# Designing a minibinder against a PknH-like extracellular domain

The target is a PknH-like extracellular domain-containing protein.

Target sequence: MGKTVVRQSRVGMAVAMLMTFFPLPACGSGQGPREGAAAEETRTAGAQAKPLSKADLERATITDTDLGGYEVNRILAAPSASHRTADPAECTPVVQALGGSSGFTATARTGRMISSKQHGPGASMILSSHSAGDAARVIDAFRTAAKRCETFKDIRADFRYGDAELQPDPGYGDESVSLRLTQLAADSEDEEPIRVPFAVVAVRQGTTVAMFYEFNLPAGPRGKDPAVVPEAIIRAQLNKLSKLTVSK

Starting binder: MLKKFRDLPNIDKKKLEKLGIVQVIEAKGPNGDTVLIAIDDKGDIYIRSNAPFDDERIMKTFLKAAVKQMLADSDEDEYEKALKKFEEYLE

The two are predicted to dock like this:
Amino acid sequence: MGKTVVRQSRVGMAVAMLMTFFPLPACGSGQGPREGAAAEETRTAGAQAKPLSKADLERATITDTDLGGYEVNRILAAPSASHRTADPAECTPVVQALGGSSGFTATARTGRMISSKQHGPGASMILSSHSAGDAARVIDAFRTAAKRCETFKDIRADFRYGDAELQPDPGYGDESVSLRLTQLAADSEDEEPIRVPFAVVAVRQGTTVAMFYEFNLPAGPRGKDPAVVPEAIIRAQLNKLSKLTVSK
Amino acid sequence: MLKKFRDLPNIDKKKLEKLGIVQVIEAKGPNGDTVLIAIDDKGDIYIRSNAPFDDERIMKTFLKAAVKQMLADSDEDEYEKALKKFEEYLE
Repeated sequence: MGKTVVRQSRVGMAVAMLMTFFPLPACGSGQGPREGAAAEETRTAGAQAKPLSKADLERATITDTDLGGYEVNRILAAPSASHRTADPAECTPVVQALGGSSGFTATARTGRMISSKQHGPGASMILSSHSAGDAARVIDAFRTAAKRCETFKDIRADFRYGDAELQPDPGYGDESVSLRLTQLAADSEDEEPIRVPFAVVAVRQGTTVAMFYEFNLPAGPRGKDPAVVPEAIIRAQLNKLSKLTVSK
Repeated sequence: MLKKFRDLPNIDKKKLEKLGIVQVIEAKGPNGDTVLIAIDDKGDIYIRSNAPFDDERIMKTFLKAAVKQMLADSDEDEYEKALKKFEEYLE
């Protein structure tokens, strides 16, 4: 029964509500919490002292013209920190990263789905602006969990993940982390779980975190092949971000 | 079975904005087979697939798992309501 089909073509009010989320810029009463290193970082040529605004983040994001062979479409990225949790709890950053998110609230966020116009993988990508300290903490939390967590559960979705393996550092941006893992999904304990390969690449460049994720269709004889986030997508995004953050 | 997006071989920016899409997942097979799952701001789920699933159990399990993952940060009422709609749609 396709009863929801007519509703699906209606324009939603959520777009308008997303716009109003911007009027809460200064909840912080003052940037008081200072670590001794923060003052020196404000002079770093390759790092930004302040997070990119929503407008600057949008301008720094790739489009169809920045990446040949792909179609780039906007997707809505939730601005708030993820509240997904894992069992064991130390694996929570990995579960959050599977949707391109973290336990840290971003000051601005935007997302893209990048689809190959040919045969081959694409990626979902979320760009998030943070304070410089939080941007580093997002990557550190993900790296720590990726090192420790081979098997865990997403509590809400009731899925098991396994074969999680931290890959060699791909060397993107100021720091990067690459993880491969497998979702094990079943409707009941009696069923053989299906295996869905996932890949996540998280990159920090200054105060911006870019998270890329991709998973394979578990169909046909190659459904078990490792998931891949195409390097061309990652480099195009980081190159564009670098150009916009090196202002003269 | 789930043919909502079959007439849209590629999603473009204009169509995503008109539908109010808030999340998208895309999976690709080795021969260019694609399943795209999207959810809008009202919790309605849209699927485009040119993948010939050989096994109906695998298809249903995968699609349900993907929808659960997309909804994992939703509140409980939205989660249960959307998942129930989706399971009915699979029948």

All structures and binding outcomes here are computed predictions, not measurements.

## Outlying positions and the first strand

The first mutant combines Ile11Lys, Lys42Leu and Tyr46Ala. Binder Lys42 only grazes target Gly12 and Met13, and the other two make no lasting contact. The predicted effect on affinity is strongly detrimental. None of the new residues engages the target, the binder shifts, and its Lys28 loses a hydrogen bond to the backbone of target Ser116. Direct contacts hardly explain such a loss.

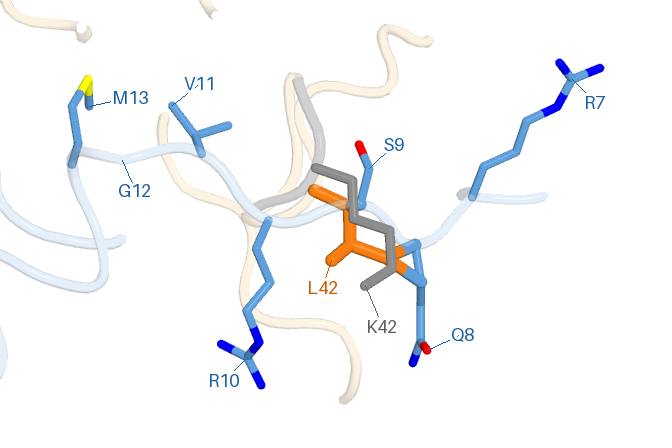
Lys42Leu near target Arg7 to Met13, with the old side chain gray, the new one orange and target residues blue. Only one of the repeated predictions is pictured each time, with dashes for its possible hydrogen bonds; a bond that most other predictions lack is treated as absent in the text.

Next come Lys4Thr, Tyr46Ser and Ser74Asp. Of the original residues, only Ser74 holds the target, through a backbone hydrogen bond with target Arg156. Introduced into the running best, these produce no net change in predicted binding, and are not kept. Asp74 retains the bond, as expected for one that uses the main chain.

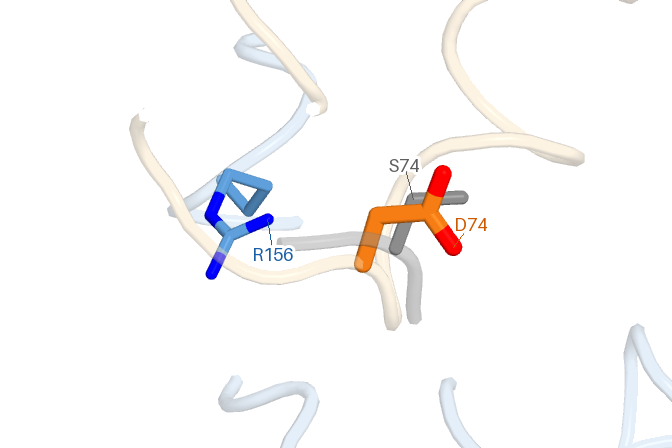
Ser74Asp beside target Arg156.

Glu26Arg, Ala27Val and Asp44His follow. Binder Glu26 hydrogen-bonds to target Ser115, Ala27 rests on target Phe215 and Leu217, and Asp44 is peripheral. The set seems to diminish modelled affinity. Arg26 forms a salt bridge with target Glu71 and Val27 keeps its partners, but the binder moves, losing some packing on target Ile75 and Met113. Larger side chains may fit this strand poorly.

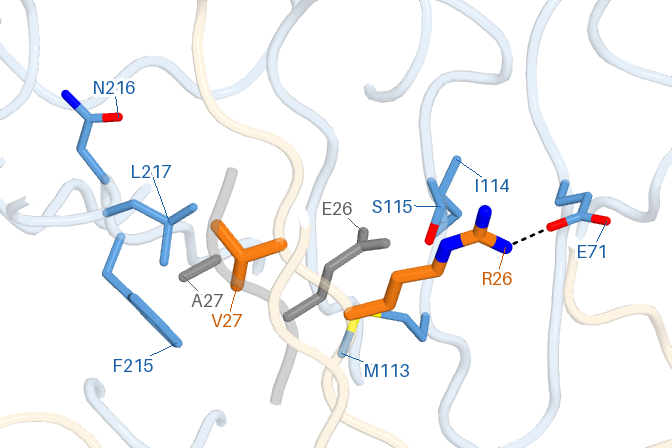
Glu26Arg and Ala27Val with target Glu71, Ser115, Phe215 and Leu217.

## The first helix

Another mutant carries Tyr46Gly, Gln69Met and Lys85Leu. Binder Gln69 packs on target Phe198 and hydrogen-bonds to target Gln183 and the Leu98 backbone, while the others contribute little contact. Predicted binding remains comparable, so the starting design stays. Met69 keeps the packing without the hydrogen bonds, suggesting that those bonds are dispensable here.

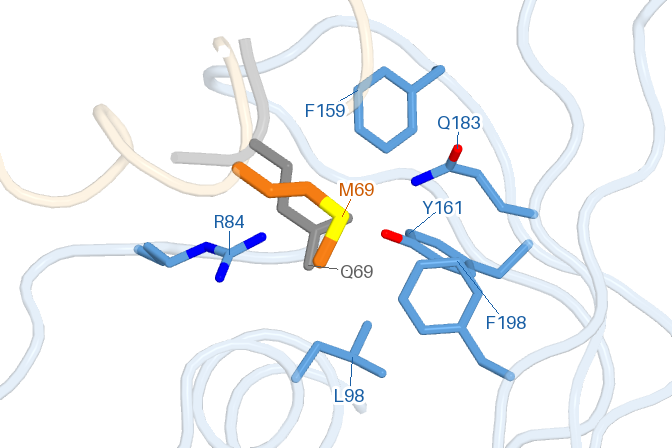
Gln69Met among target Leu98, Gln183 and Phe198.

Asp33Glu, Val35Ala and Ala65Asn are tested together. Binder Asp33 brushes target Leu217, Val35 packs against it, and Ala65 sits on target Phe159. This variant is predicted to bind less favorably than the running best. Asn65 adds a hydrogen bond to target Gln183, but the binder shifts and its Thr61 leaves target Ala186. Crowding at position 65 or thinner packing at 35 could be responsible.

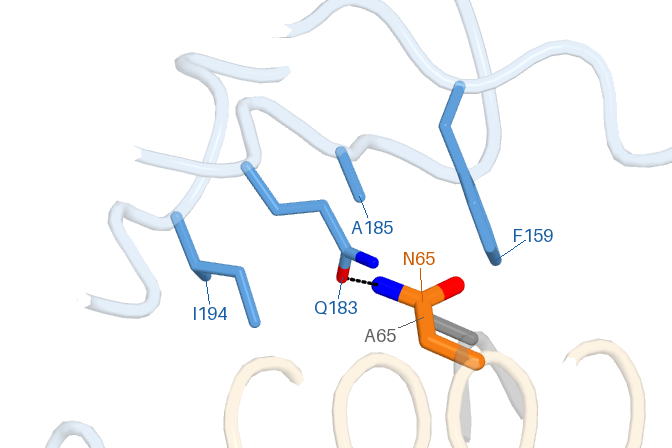
Ala65Asn with target Phe159 and Gln183.

Now take Tyr46Asn, Arg57Ile and Phe62Met. Binder Tyr46 has no stable partner, Arg57 pairs with target Glu191, and Phe62 nestles among target Val196, Phe215, Leu217 and Pro218. The mutant is predicted to associate far less readily. It cannot be placed reliably, so its contacts are unknown. Removing both a charge pair and an aromatic ring from a hydrophobic patch is a plausible cause.

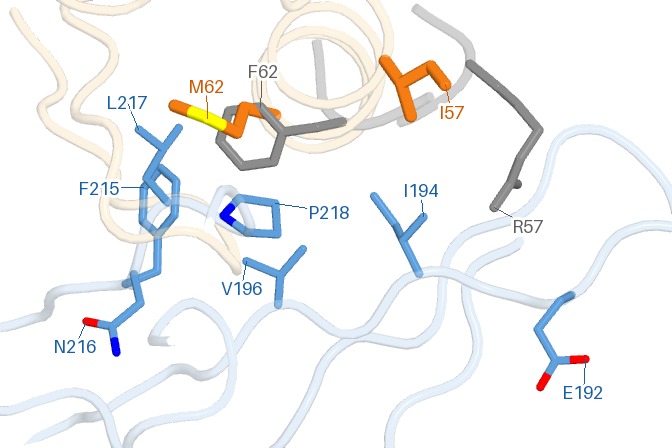
Phe62Met and Arg57Ile overlaid on the earlier pose, near target Glu192, Val196, Phe215 and Leu217.

The next combination is Gln23Asn, Ile58Glu and Thr61Ile. Binder Gln23 has no regular contact, Ile58 lies on target Ile194, and Thr61 on target Ala185, Ala186 and Ile194. The expected effect on affinity is beneficial, and all three enter the running best. Glu58 and Ile61 keep the same partners, while a shift lets binder Val22 form a main-chain hydrogen bond with target Leu76. Isoleucine probably suits its nonpolar neighbors better than threonine, though no substitution can be credited alone.

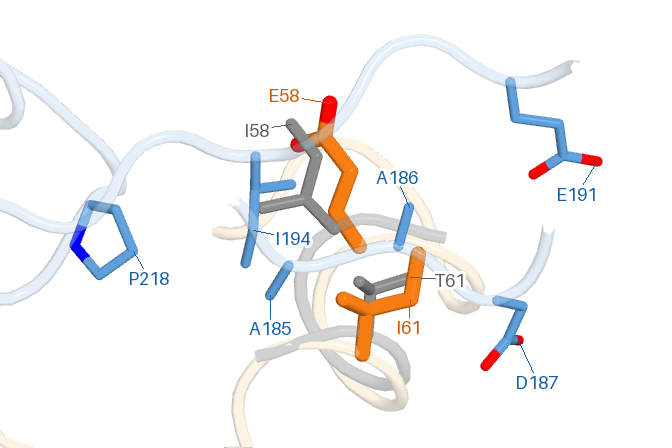
Thr61Ile and Ile58Glu against target Ala185, Ala186 and Ile194.

Ile61Gln, Phe62Asp and Lys68Leu all fall on this helix. Binder Ile61 and Phe62 cover the hydrophobic surface around target Ile194, and Lys68 packs on target Ala157 and Phe159, hydrogen-bonding to the former's backbone. Together they produce a large loss in computed binding. No trustworthy pose emerges. Burying aspartate among nonpolar groups is costly, and glutamine at 61 may compound the problem.

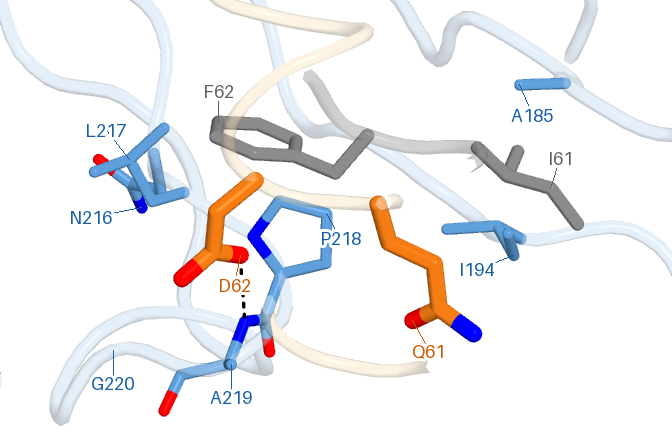
Phe62Asp and Ile61Gln near target Ala185, Ile194, Leu217 and Pro218.

Then come Val35Ile, Phe62Val and Gln69Asn. Binder Val35 touches target Leu217, Phe62 fills the hydrophobic patch, and Gln69 now hydrogen-bonds to target Arg84 and Leu98. These seem to diminish predicted affinity. Val62 still touches target Ile194 and Pro218 but no longer reaches Val196, Phe215 or Leu217, and Asn69 loses target Leu98. Position 62 appears to need size and shape as well as hydrophobicity.

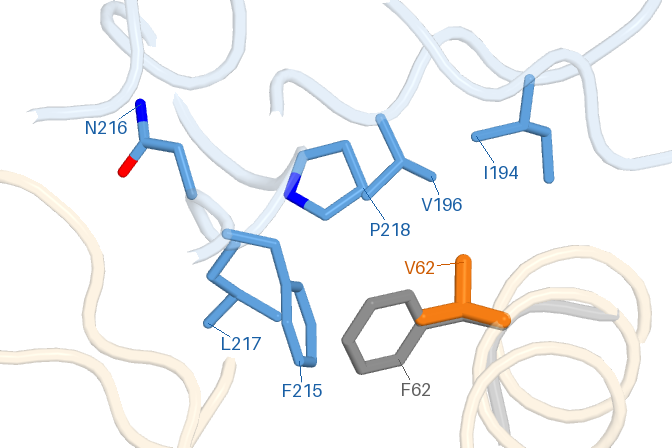
Phe62Val with target Ile194, Val196, Phe215, Leu217 and Pro218.

## The first strand and the loops

Lys28Thr, Ala72Asp and Asp73Tyr span two regions. Binder Lys28 hydrogen-bonds to the backbone of target Ser116, Ala72 contacts target Arg84 and Arg156, and Asp73 lies along target Pro79 and Ser82 to Arg84. Modelled binding improves, and all three are carried forward.

Thr28 packs on target Pro121, hydrogen-bonds to target Glu214 and pairs backbones with target Leu217. Threonine favors strands, which may help. Asp72 takes over the bonds to target Ser82 and His83, and Tyr73 the backbone bond to target Arg156, so the aspartate's role effectively moves by one residue. As the binder resettles, its Lys13, Lys14 and Leu16 engage target Ser115, Glu71 and Ile75, respectively. Any of these changes could contribute.

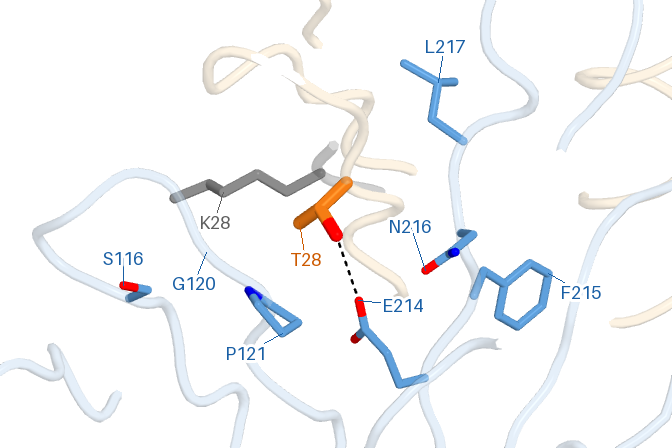
Lys28Thr with target Ser116, Pro121, Glu214 and Leu217.

On this background come Glu17Lys, Val22Ile and Ala65Val. Binder Glu17 forms a salt bridge and a main-chain bond with target Arg74, Val22 packs on target Leu76, and Ala65 on target Phe159. The variant is predicted to bind much less favorably. Val65 makes additional contacts, but Lys17 disengages, and neighboring Lys14 and Leu16 lose their partners. Charge reversal opposite an arginine plausibly loosens this binder loop.

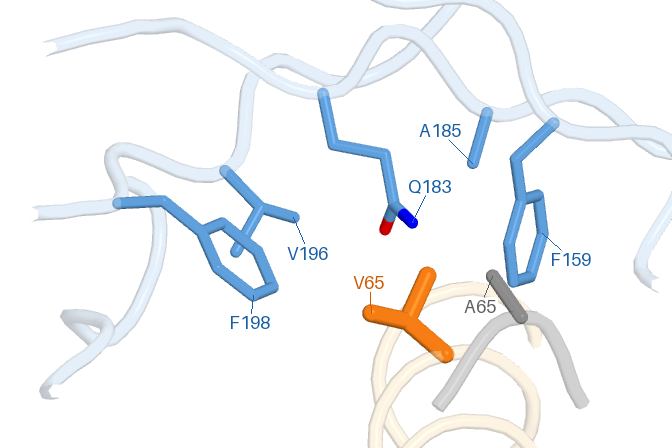
Ala65Val with target Phe159, Gln183 and Val196.

Consider Ala27Pro, Gly29Pro and Asn31Phe. Binder Ala27 lies on target Phe215 and Leu217, while Gly29 and Asn31 skim target Leu217 and His119. The mutant is expected to associate much less readily. It docks differently, with none of these positions in lasting contact. Proline lacks an amide hydrogen and restricts the backbone, so prolines flanking binder Thr28 probably disrupt its strand pairing.

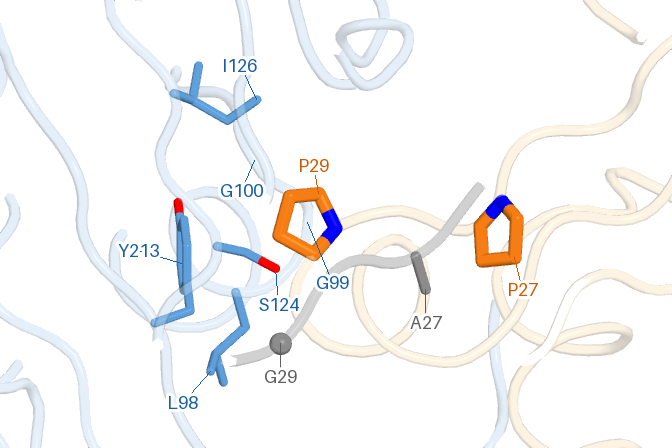
Ala27Pro and Gly29Pro, with the old binder overlaid on the new pose, near target Leu98, Ser124 and Tyr213.

Lys13Arg, Ala65Val and Tyr73Phe look conservative. Binder Lys13 packs on target Met113 and hydrogen-bonds to target Ser115, Ala65 touches target Phe159, and Tyr73 bonds through its backbone to target Arg156. The predicted effect is strongly detrimental. Phe73 keeps its bond, but Arg13 turns toward target Asp64 and Asn73, and several nearby loop contacts disappear. Val65 is again present, so crowding on the helix remains another explanation.

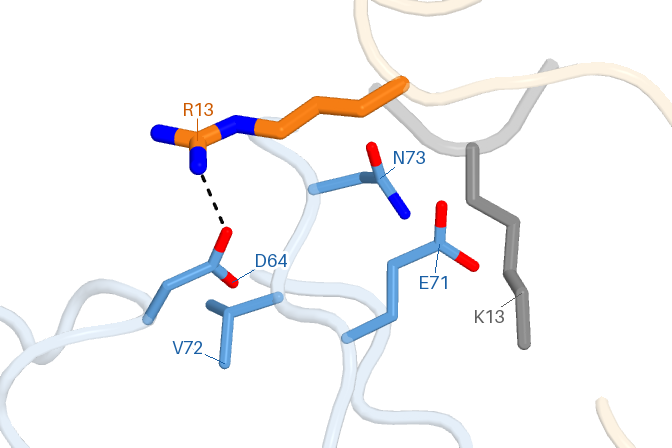
Lys13Arg near target Asp64 and Asn73, with the old binder overlaid on the new pose.

Leu16Gln, Glu17Leu and Asn31Val come next. Binder Leu16 packs on target Ile75 and Met113, Glu17 grips target Arg74 and Leu76, and Asn31 grazes target His119. They produce a steep loss in computed binding. Gln16 moves to target Asn73 and Arg74, and Leu17 retains only target Leu76. Swapping the loop's polar and nonpolar positions likely mismatches both with the target.

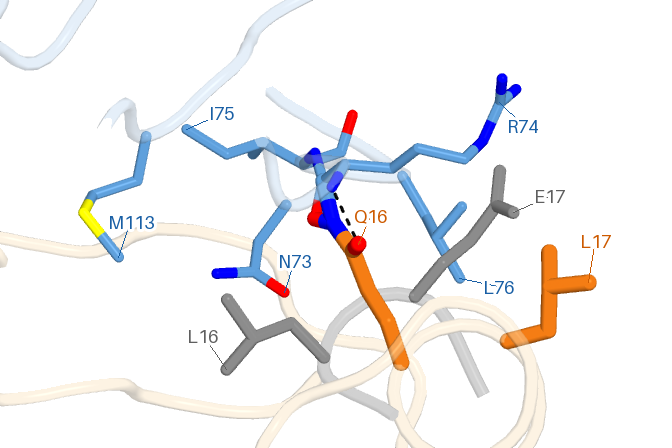
Leu16Gln and Glu17Leu along target Asn73 to Leu76 and Met113.

## Contacts around target Met113 and Arg156

Lys13Arg returns with Leu36His and Lys68Arg. Binder Lys13 and Leu36 both touch target Met113, and Lys68 contacts target Arg84, Ala157 and Phe159. The set seems to diminish modelled affinity sharply. His36 keeps its partner and Arg68 loses only target Arg84, but Arg13 again abandons target Met113 and Ser115, and binder Lys14 and Leu16 let go. Positive charge alone is apparently insufficient at position 13.

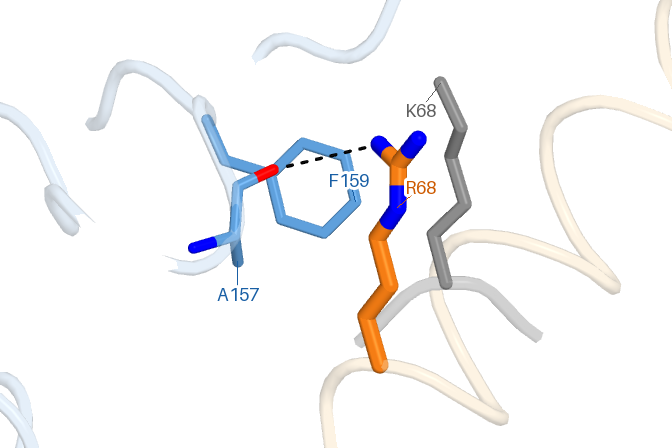
Lys68Arg beside target Ala157 and Phe159.

Another mutant has Val22Met, Glu76Gln and Glu78Leu. Binder Val22 rests on target Leu76, Glu76 forms a salt bridge with target Arg156, and Glu78 has no steady partner. Predicted binding deteriorates greatly. Met22 still packs, but Gln76 offers only a neutral hydrogen bond, and binder residues 13, 14 and 16 lose contacts. Weaker charge pairing may contribute, as may extra bulk beside that loop.

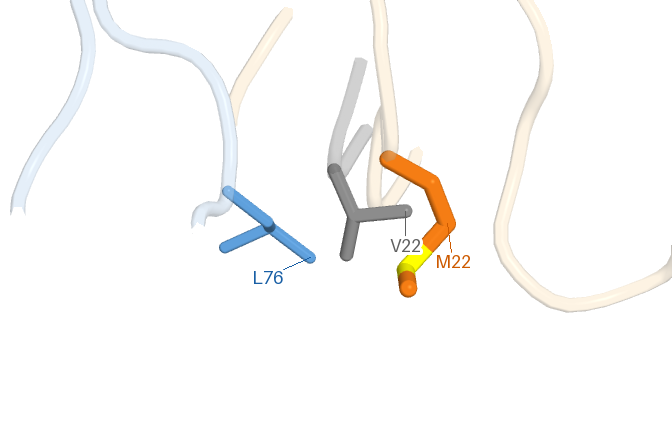
Val22Met against target Leu76.

Lys13Asp, Arg57Pro and Tyr79His alter separate sites. Binder Lys13 contacts target Met113 and Ser115, Arg57 pairs with target Glu191, and Tyr79 packs on target Arg156. The variant is expected to bind far less favorably. Asp13 relocates to target Arg74, while Pro57 and His79 lose contact. Proline may also distort the helix, so there are several possible causes.

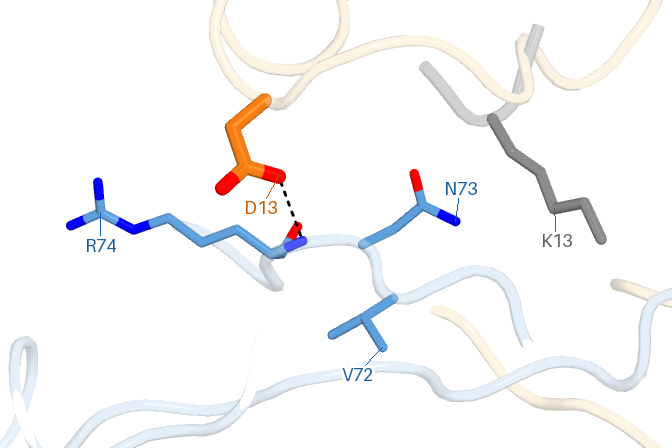
Lys13Asp near target Val72 to Arg74, with the old binder overlaid on the new pose.

Val24Ile is combined with Asp41Arg and Tyr73Arg. Binder Val24 packs on target Ile75 and Met113 and has a backbone bond to target Ser124. Binder Asp41 brushes target Leu76, and Tyr73 bonds to target Arg156. This mutant is predicted to associate less readily. Ile24 keeps the packing but loses its bond, Arg41 has no partner, and Arg73 leaves target Arg156, perhaps through charge repulsion. The loop around binder Lys14 again loses contacts.

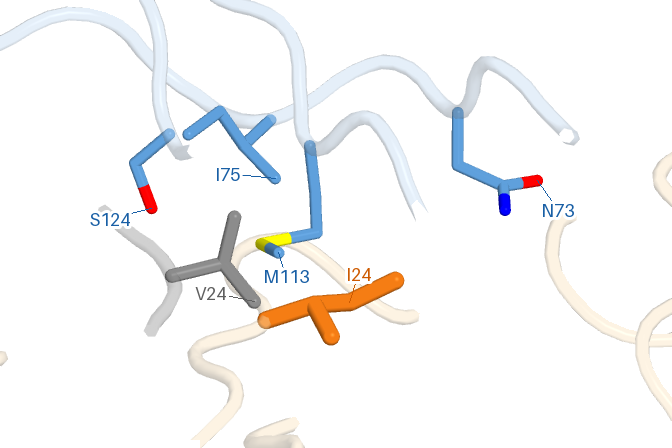
Val24Ile with target Asn73, Ile75, Met113 and Ser124.

## The whole interface

The best design carries Gln23Asn, Lys28Thr, Ile58Glu, Thr61Ile, Ala72Asp and Asp73Tyr. It is predicted to bind far better than the start, with a confidently modelled interface.

Final binder: MLKKFRDLPNIDKKKLEKLGIVNVIEATGPNGDTVLIAIDDKGDIYIRSNAPFDDEREMKIFLKAAVKQMLDYSDEDEYEKALKKFEEYLE

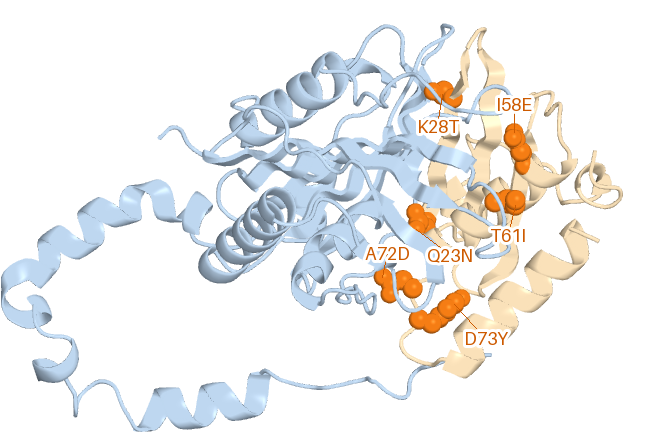
The final complex, with the target pale blue, the binder pale orange and substituted side chains as orange spheres.

Because substitutions came in groups, preferences at single positions are inferences. On the binder's first helix, the predictions favor aromatic Phe62 against target Val196, Leu217 and Pro218, hydrophobic Ile61 against target Ala185 and Ile194, and small Ala65 against target Phe159. On its first strand, they favor compact Val22, Val24 and Ala27, with Thr28 hydrogen-bonding to target Glu214 and pairing with the target backbone.

In the binder's early loop, the favored arrangement places Lys13 at target Met113 and Ser115, and hydrophobic Leu16 on target Ile75. At the other end, binder Asp72 hydrogen-bonds to target Ser82 and His83. Complementary charges surround these contacts: binder Lys14, Glu17, Arg57 and Glu76 meet target Glu71, Arg74, Glu191 and Arg156, respectively.

The predictions argue against prolines in the contacting strand or helix, smaller or charged residues at 62, added bulk at 65, and changes that dislodge residues 13 to 17. A new salt bridge or hydrogen bond offers little expected benefit when it comes at the cost of the surrounding fit.